Researcher: The target is a VIT domain-containing protein from Trypanosoma: MVLPPRHVYSARVKNTTSKLVKLHATYAMPNNMEDVEVSVLIQPGESAVLQQKVVQVEHMELTAHIRCIAVDGAKLEAPFDGVNSPVKDYSVEIRSDGNILQLHGHP

The starting binder is a nanobody, numbered sequentially along its chain: EVQLVESGGGLVQAGGSLRLSCVASGITISNDQMAWYRQPPGNERDWVATIVGSGTGYADSVKGRFTVSRDNAKNTLYLQMNSLEPEDTATYYCWDDNFAIWGQGTLVTVSS

The predicted pose of the binder on its target:
Amino acid sequence: MVLPPRHVYSARVKNTTSKLVKLHATYAMPNNMEDVEVSVLIQPGESAVLQQKVVQVEHMELTAHIRCIAVDGAKLEAPFDGVNSPVKDYSVEIRSDGNILQLHGHP
Amino acid sequence: EVQLVESGGGLVQAGGSLRLSCVASGITISNDQMAWYRQPPGNERDWVATIVGSGTGYADSVKGRFTVSRDNAKNTLYLQMNSLEPEDTATYYCWDDNFAIWGQGTLVTVSS
Repeated sequence: MVLPPRHVYSARVKNTTSKLVKLHATYAMPNNMEDVEVSVLIQPGESAVLQQKVVQVEHMELTAHIRCIAVDGAKLEAPFDGVNSPVKDYSVEIRSDGNILQLHGHP
Repeated sequence: EVQLVESGGGLVQAGGSLRLSCVASGITISNDQMAWYRQPPGNERDWVATIVGSGTGYADSVKGRFTVSRDNAKNTLYLQMNSLEPEDTATYYCWDDNFAIWGQGTLVTVSS
């Protein structure tokens, strides 16, 4: 059975906590290439953009999609919440509950 | 430049048929995972059909009425729509998952 594509190609991550947060993201590369990891530090109240990544394969440019978005103690993995079609502007909030970080995502 | 351009939309009576085309330029689509989506007025974009290789998949609401196909010689994706219902009224979009691009859309209006 062939299923609908539910990929996320870029995301905006807002740190709504009062702490500096280190964000990790994993991009799935085309053609069975190795995943690419990125890390970003996000100041309290600020946002970071996980930009769409384009990869040169032979004579073509192909697009990676985001597989995982993680912070200390929490992660979101594909398929992401609310994604029923390909998304290029997924929204993620970093929240805290006590000392525990949480991630909440939506299109 | 890479583009997907949909065509074939229009006004049709319920029970009628339409064939949508999605012509690709700047890329070769023969091996790509491609899909049709539709966006009814005031609603979210819904999945319609997917093709990858020789495999196809359909949303339950269109199964048996719609057929996705591809003509590699013409670098074109098709959506054959039969037994159209007013609920099929939407803008139909072509998507290429390998290149992560949408077409501009073609409007289909099904009148009762």

Modeller: All structures and outcomes here are computed predictions, judged at the interface, rather than measurements.

Researcher: How does T56→N/A100→Y affect recognition? Binder T56, in CDR2, grazes target V2. A100, in CDR3, rests against target Y9 and T63, and its backbone hydrogen-bonds to K88.

Modeller: Predicted recognition suffers greatly, so the starting design stays. No reliable binding pose emerges. Tyrosine may be too bulky for alanine's niche, though either mutation could be responsible.

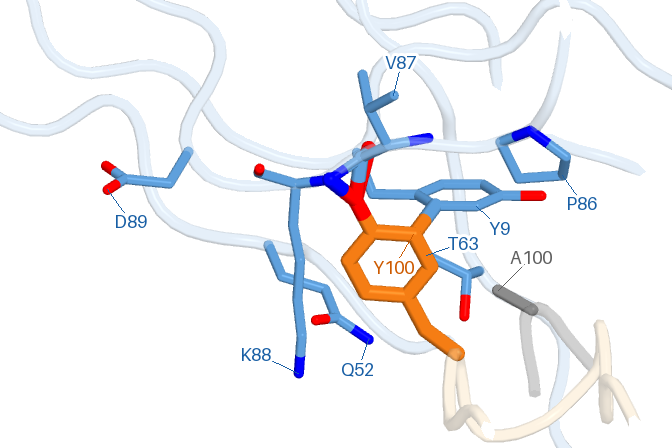
A100→Y near target Y9, T63 and K88, with the old side chain gray, the new one orange and target residues blue. Only one of the repeated predictions is pictured each time, with dashes for its possible hydrogen bonds; only those that persist from model to model count as bonds in the text.

Researcher: Is G57→F/W95→N favourable? G57, in CDR2, brushes target V2, while W95, in CDR3, lies against target P5, Y9, P86 and K88.

Modeller: No, it is predicted to be strongly unfavourable, with no dependable pose, and is dropped. Polar asparagine may suit those rings poorly, or phenylalanine may not fit where glycine does.

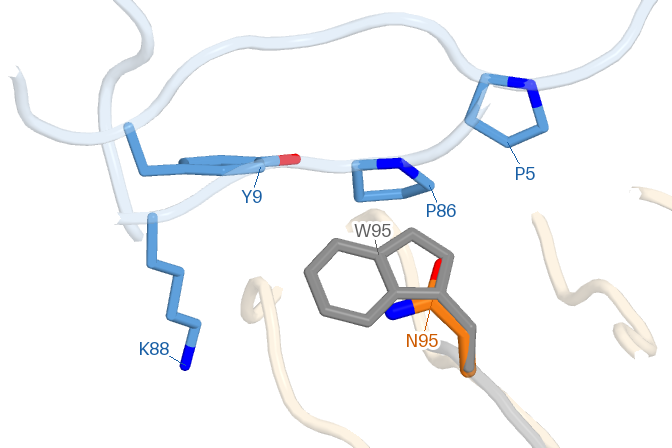
W95→N overlaid on the earlier pose, with target P5, Y9, P86 and K88.

Researcher: What's Q33→F/V52→R likely to do to binding? Q33, in CDR1, skims target L3 and P5; V52, in CDR2, packs against target V2.

Modeller: Likely enhance it, making this the best design so far. F33 packs on target P5, plausibly because aromatic faces suit proline rings. R52 only grazes V2, but binder T56 gains a backbone-to-backbone hydrogen bond there, while binder D97 loses its backbone bond to Y9. Neither mutation can be credited alone.

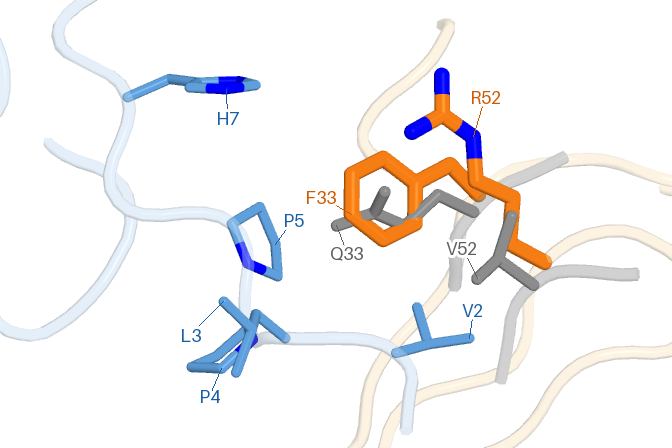
Q33→F/V52→R with target V2, L3 and P5.

Researcher: Does D97→Y/F99→E improve on that? In CDR3, D97 packs on target P5 and hydrogen-bonds to H7 and Y9; F99 lightly touches target E61, L62 and T63.

Modeller: Yes, it is a predicted improvement, and both mutations are kept. Y97 covers target P5 and P86, while E99 merely skims Q52 and T63. Binder T50 gains packing on P4 and a hydrogen bond to V2's backbone, as binder Y37 loses its bond to P5's backbone. Covering two prolines may outweigh the lost polar contacts.

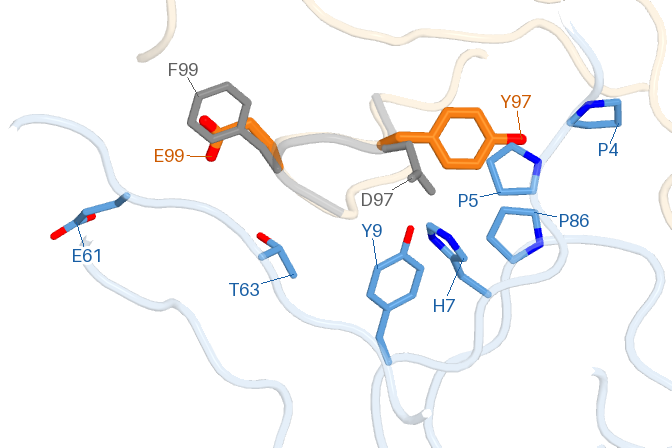
D97→Y/F99→E with target P5, H7, Y9, T63 and P86.

Researcher: True or false: R52→S/T56→S weakens binding. R52 grazes target V2, and T56 pairs with its backbone.

Modeller: True, predicted binding is far weaker, so both are discarded. The model finds no convincing pose. Serine retains the backbone groups that T56 uses, so the old contacts offer little explanation.

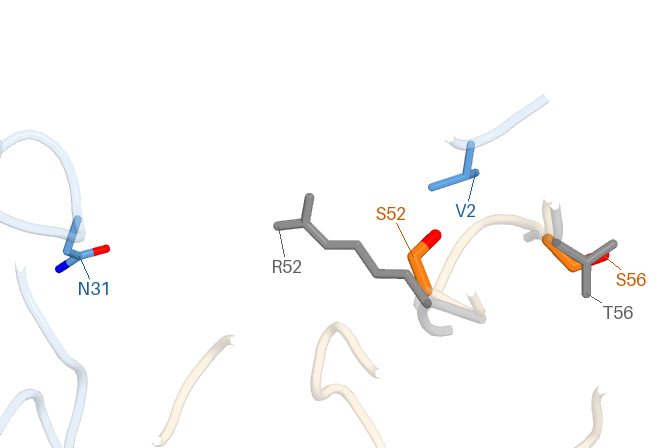
R52→S/T56→S with target V2 and N31.

Researcher: Does F33→Y/W95→M cost us anything? F33 sits against target V2 and P5, and W95 against Y9, P86 and K88.

Modeller: Yes, predicted binding falls, and the pair is set aside. Y33 keeps its packing and adds a hydrogen bond to target L3's backbone, but M95 hardly reaches P86. Binder Y97 and W47 gain contacts, while Y37 leaves P86 and T50 loses its V2 bond and P4 packing. Thinner coverage of P86 may contribute.

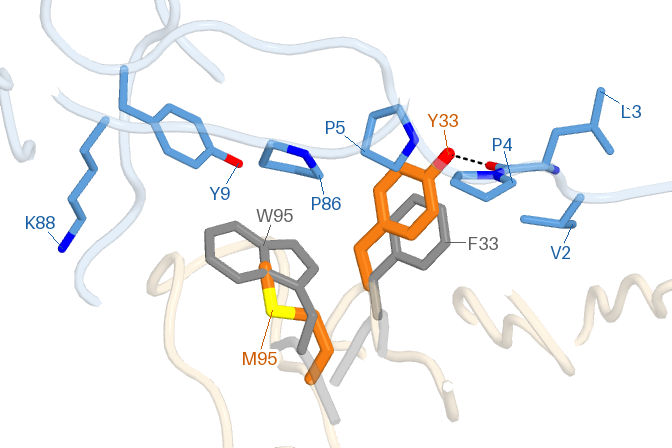
F33→Y/W95→M with target L3, P5, Y9 and P86.

Researcher: How does F33→M/Y97→D affect recognition? F33 covers target V2 and P5, and Y97 covers P5 and P86.

Modeller: Predicted recognition suffers, so F33 and Y97 stay. M33 packs only on P5. D97 regains its hydrogen bonds to target H7 and Y9, and binder Y37 its bond to P5, but T50 again loses its V2 bond and P4 packing. This patch seems to reward aromatic packing over those polar contacts.

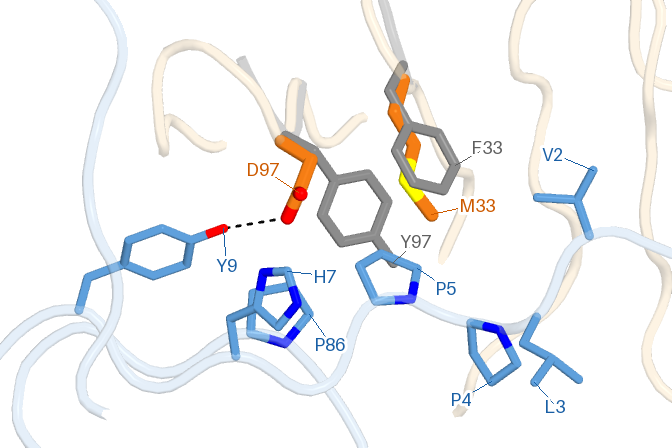
F33→M/Y97→D with target V2, P5, H7, Y9 and P86.

Researcher: Is G57→D/I101→V favourable? G57 brushes target M1 and V2; I101, in CDR3, brushes target K88.

Modeller: No, the prediction is strongly unfavourable, with no reliable pose, and neither is kept. Such light contacts explain little, though the loop may need glycine's small size or flexibility.

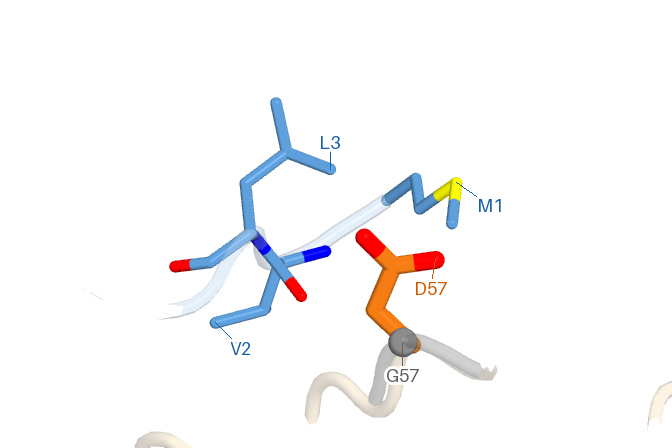
G57→D overlaid on the earlier pose, with target M1, V2 and L3.

Researcher: What's E99→Y likely to do to binding? E99 just skims target Q52 and T63.

Modeller: Likely enhance it, and it joins the best design so far. Y99 packs against target E61 and L62, although binder T50 loses its packing on V2. The gain belongs to this lone mutation, probably because a ring offers more packing surface and removes a negative charge near E61.

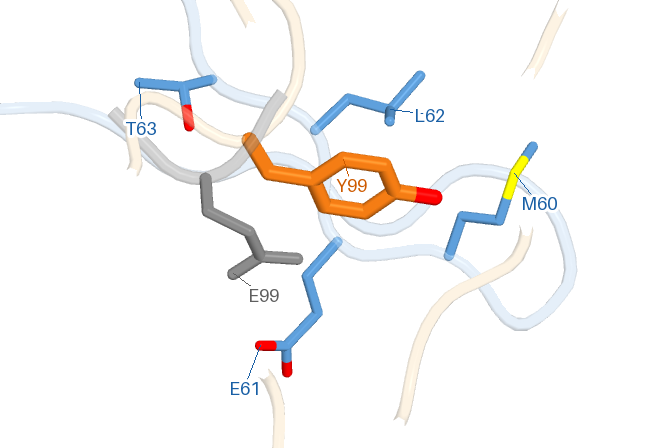
E99→Y with target M60, E61, L62 and T63.

Researcher: Is T50→R an improvement? T50, in CDR2, lies against target P4.

Modeller: No, it is predicted to be a large step backward, so threonine stays. No credible pose remains. A long, charged side chain probably cannot fit against the target's nonpolar N-terminal stretch.

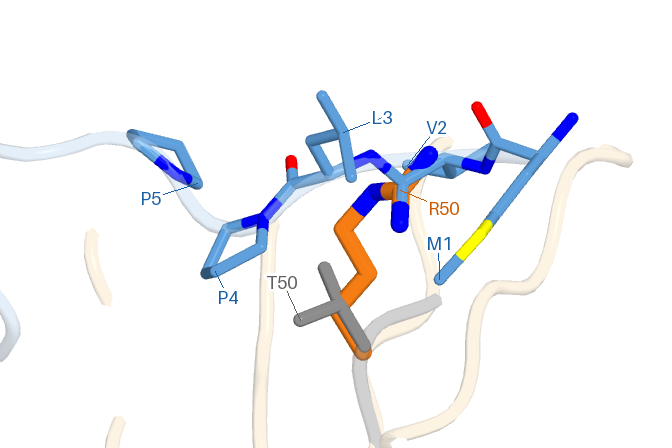
T50→R overlaid on the earlier pose, with target V2, P4 and P5.

Researcher: True or false: D32→S/N98→D weakens binding. D32, in CDR1, has no steady target contact; N98, in CDR3, pairs backbone to backbone with target T63.

Modeller: False, predicted binding strengthens, and both carry forward. S32 has no steady contact either, while D98 keeps the pairing and adds another backbone hydrogen bond to T63. Binder T50, W95 and Y97 gain packing on V2, K88 and P4, respectively. The loops may settle better, but the mutations' shares are unclear.

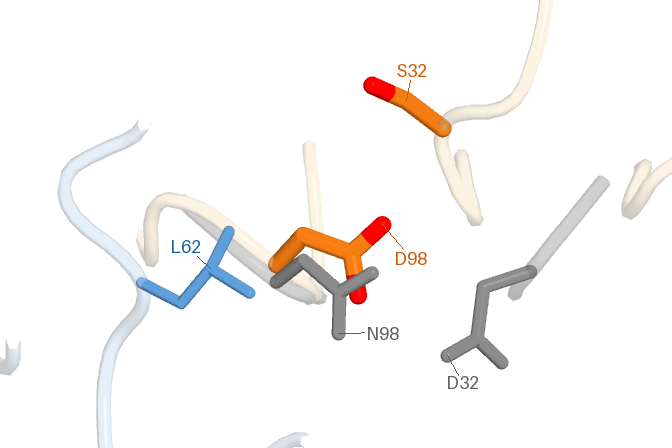
D32→S/N98→D with target L62.

Researcher: Does T50→K/T56→G cost us anything? T50 packs on target V2 and P4, and both threonines hydrogen-bond to V2's backbone.

Modeller: Yes, much predicted binding is lost, along with any dependable pose, so neither is kept. Lysine plausibly clashes as arginine might, and glycine could also loosen the loop.

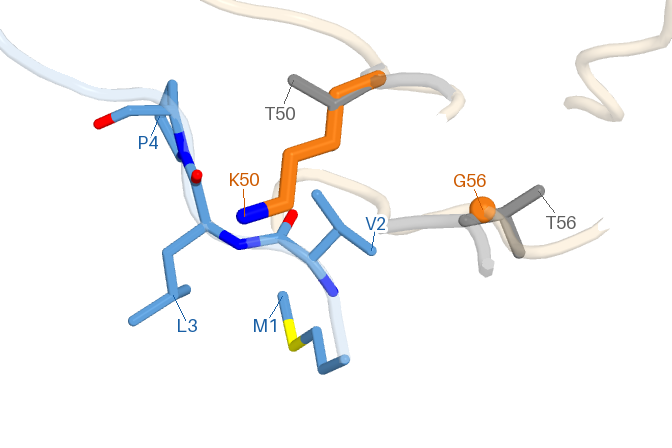
T50→K/T56→G overlaid on the earlier pose, with target V2 and P4.

Researcher: How does T50→I/A100→M affect recognition? T50 holds target V2 and P4; A100 nestles against Y9 and T63, with its backbone bonded to K88.

Modeller: Predicted recognition suffers badly, with no convincing pose, and the pair is dropped. Isoleucine lacks threonine's hydrogen-bonding hydroxyl, and methionine may overfill alanine's niche. Either could account for it.

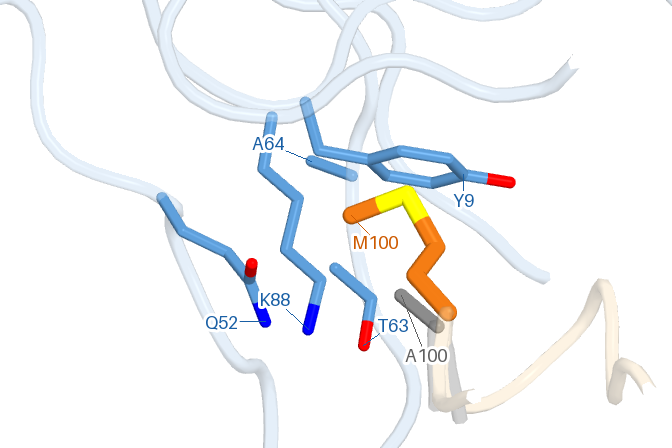
A100→M overlaid on the earlier pose, with target Y9, T63 and K88.

Researcher: Is T56→S alone favourable? T56 pairs with the backbone of target V2.

Modeller: It is predicted to be neutral, so the best design so far keeps threonine. S56 makes the same bond, which needs only backbone atoms. This points to R52→S as the likelier cause of the earlier loss, although the design has changed since.

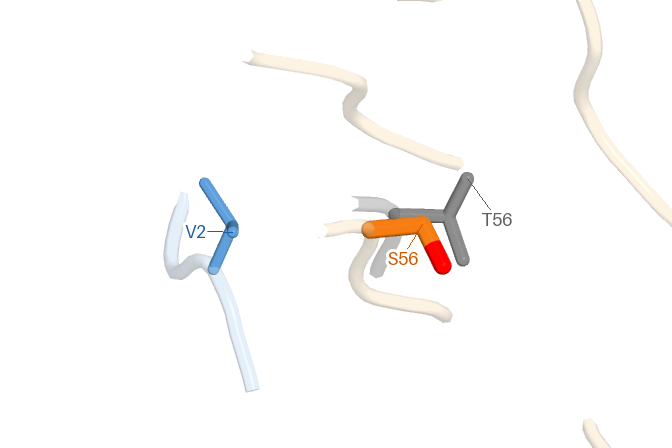
T56→S with target V2.

Researcher: What's G57→F/Y58→V likely to do to binding? In CDR2, G57 grazes target M1 and V2, and Y58 grazes M1.

Modeller: Likely diminish it sharply, so both are discarded. F57 packs on V2 and V58 has no steady contact, but the pose shifts, and binder F33 and T50 lose their hold on V2. The new ring may displace better contacts, though Y58→V could contribute.

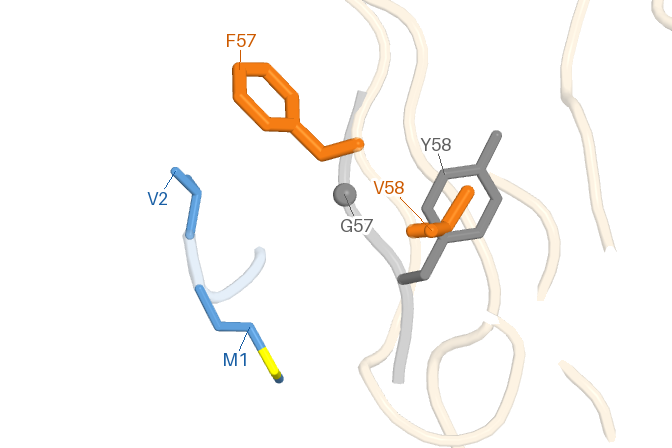
G57→F/Y58→V with target M1 and V2.

Researcher: Does S54→D/W95→L improve on the best design so far? S54, in CDR2, has no steady target contact; W95 packs on target Y9, P86 and K88.

Modeller: Yes, it is a predicted improvement, and both are kept. D54 makes no steady contact, and L95 packs only on P86. Binder W102 now packs on Y9, while D98 loses its extra bond to T63. Branched leucine may cover P86 better than methionine and leave room for W102, but the contacts don't fully explain the gain.

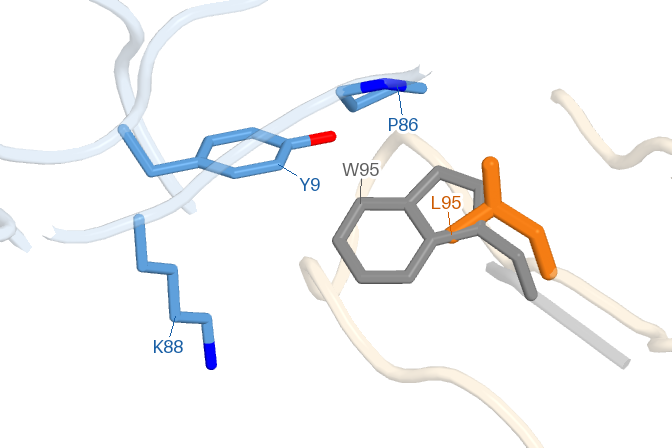
W95→L with target Y9, P86 and K88.

Researcher: Which design is best overall?

Modeller: That last one, predicted to bind far better than the start, with a confidently modelled interface. It carries D32→S/Q33→F/V52→R/S54→D/W95→L/D97→Y/N98→D/F99→Y: EVQLVESGGGLVQAGGSLRLSCVASGITISNSFMAWYRQPPGNERDWVATIRGDGTGYADSVKGRFTVSRDNAKNTLYLQMNSLEPEDTATYYCLDYDYAIWGQGTLVTVSS

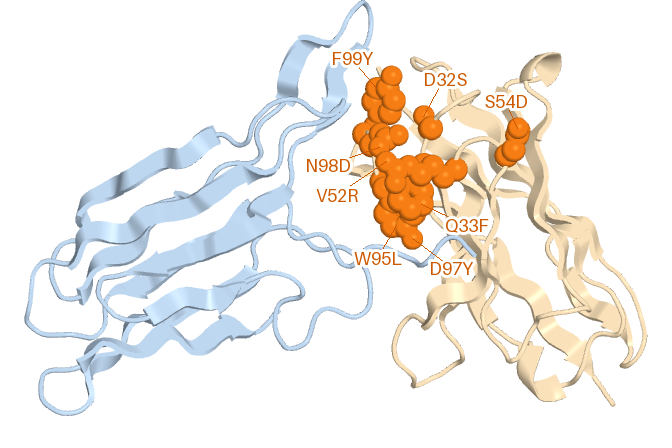
The final complex, with the target pale blue, the binder pale orange and side chains that differ from the start as orange spheres.

Researcher: What does this target want from a binder?

Modeller: The predictions favour nonpolar packing on its prolines. Binder F33 and Y97 set rings against target P5, and Y97, L95 and framework Y37 and W102 surround P86. Position 95 need not be aromatic, as leucine serves. Tyrosine suits position 99 better than glutamate, beside target E61 and L62.

Hydrogen bonds involving backbone anchor the edges: binder T50 and T56 to target V2, D98 to T63, and A100 to K88. Framework W47 covers target M1 and P4, and E44 hydrogen-bonds to N84.

The predictions also favour keeping T50, G57 and A100 small, with threonine or serine at 56 and probably arginine at 52. They argue against long, charged side chains at 50, bulk at 57 or 100, and trading ring packing for polar contacts at 97. Of those warnings, only arginine at 50 rests on a single mutation.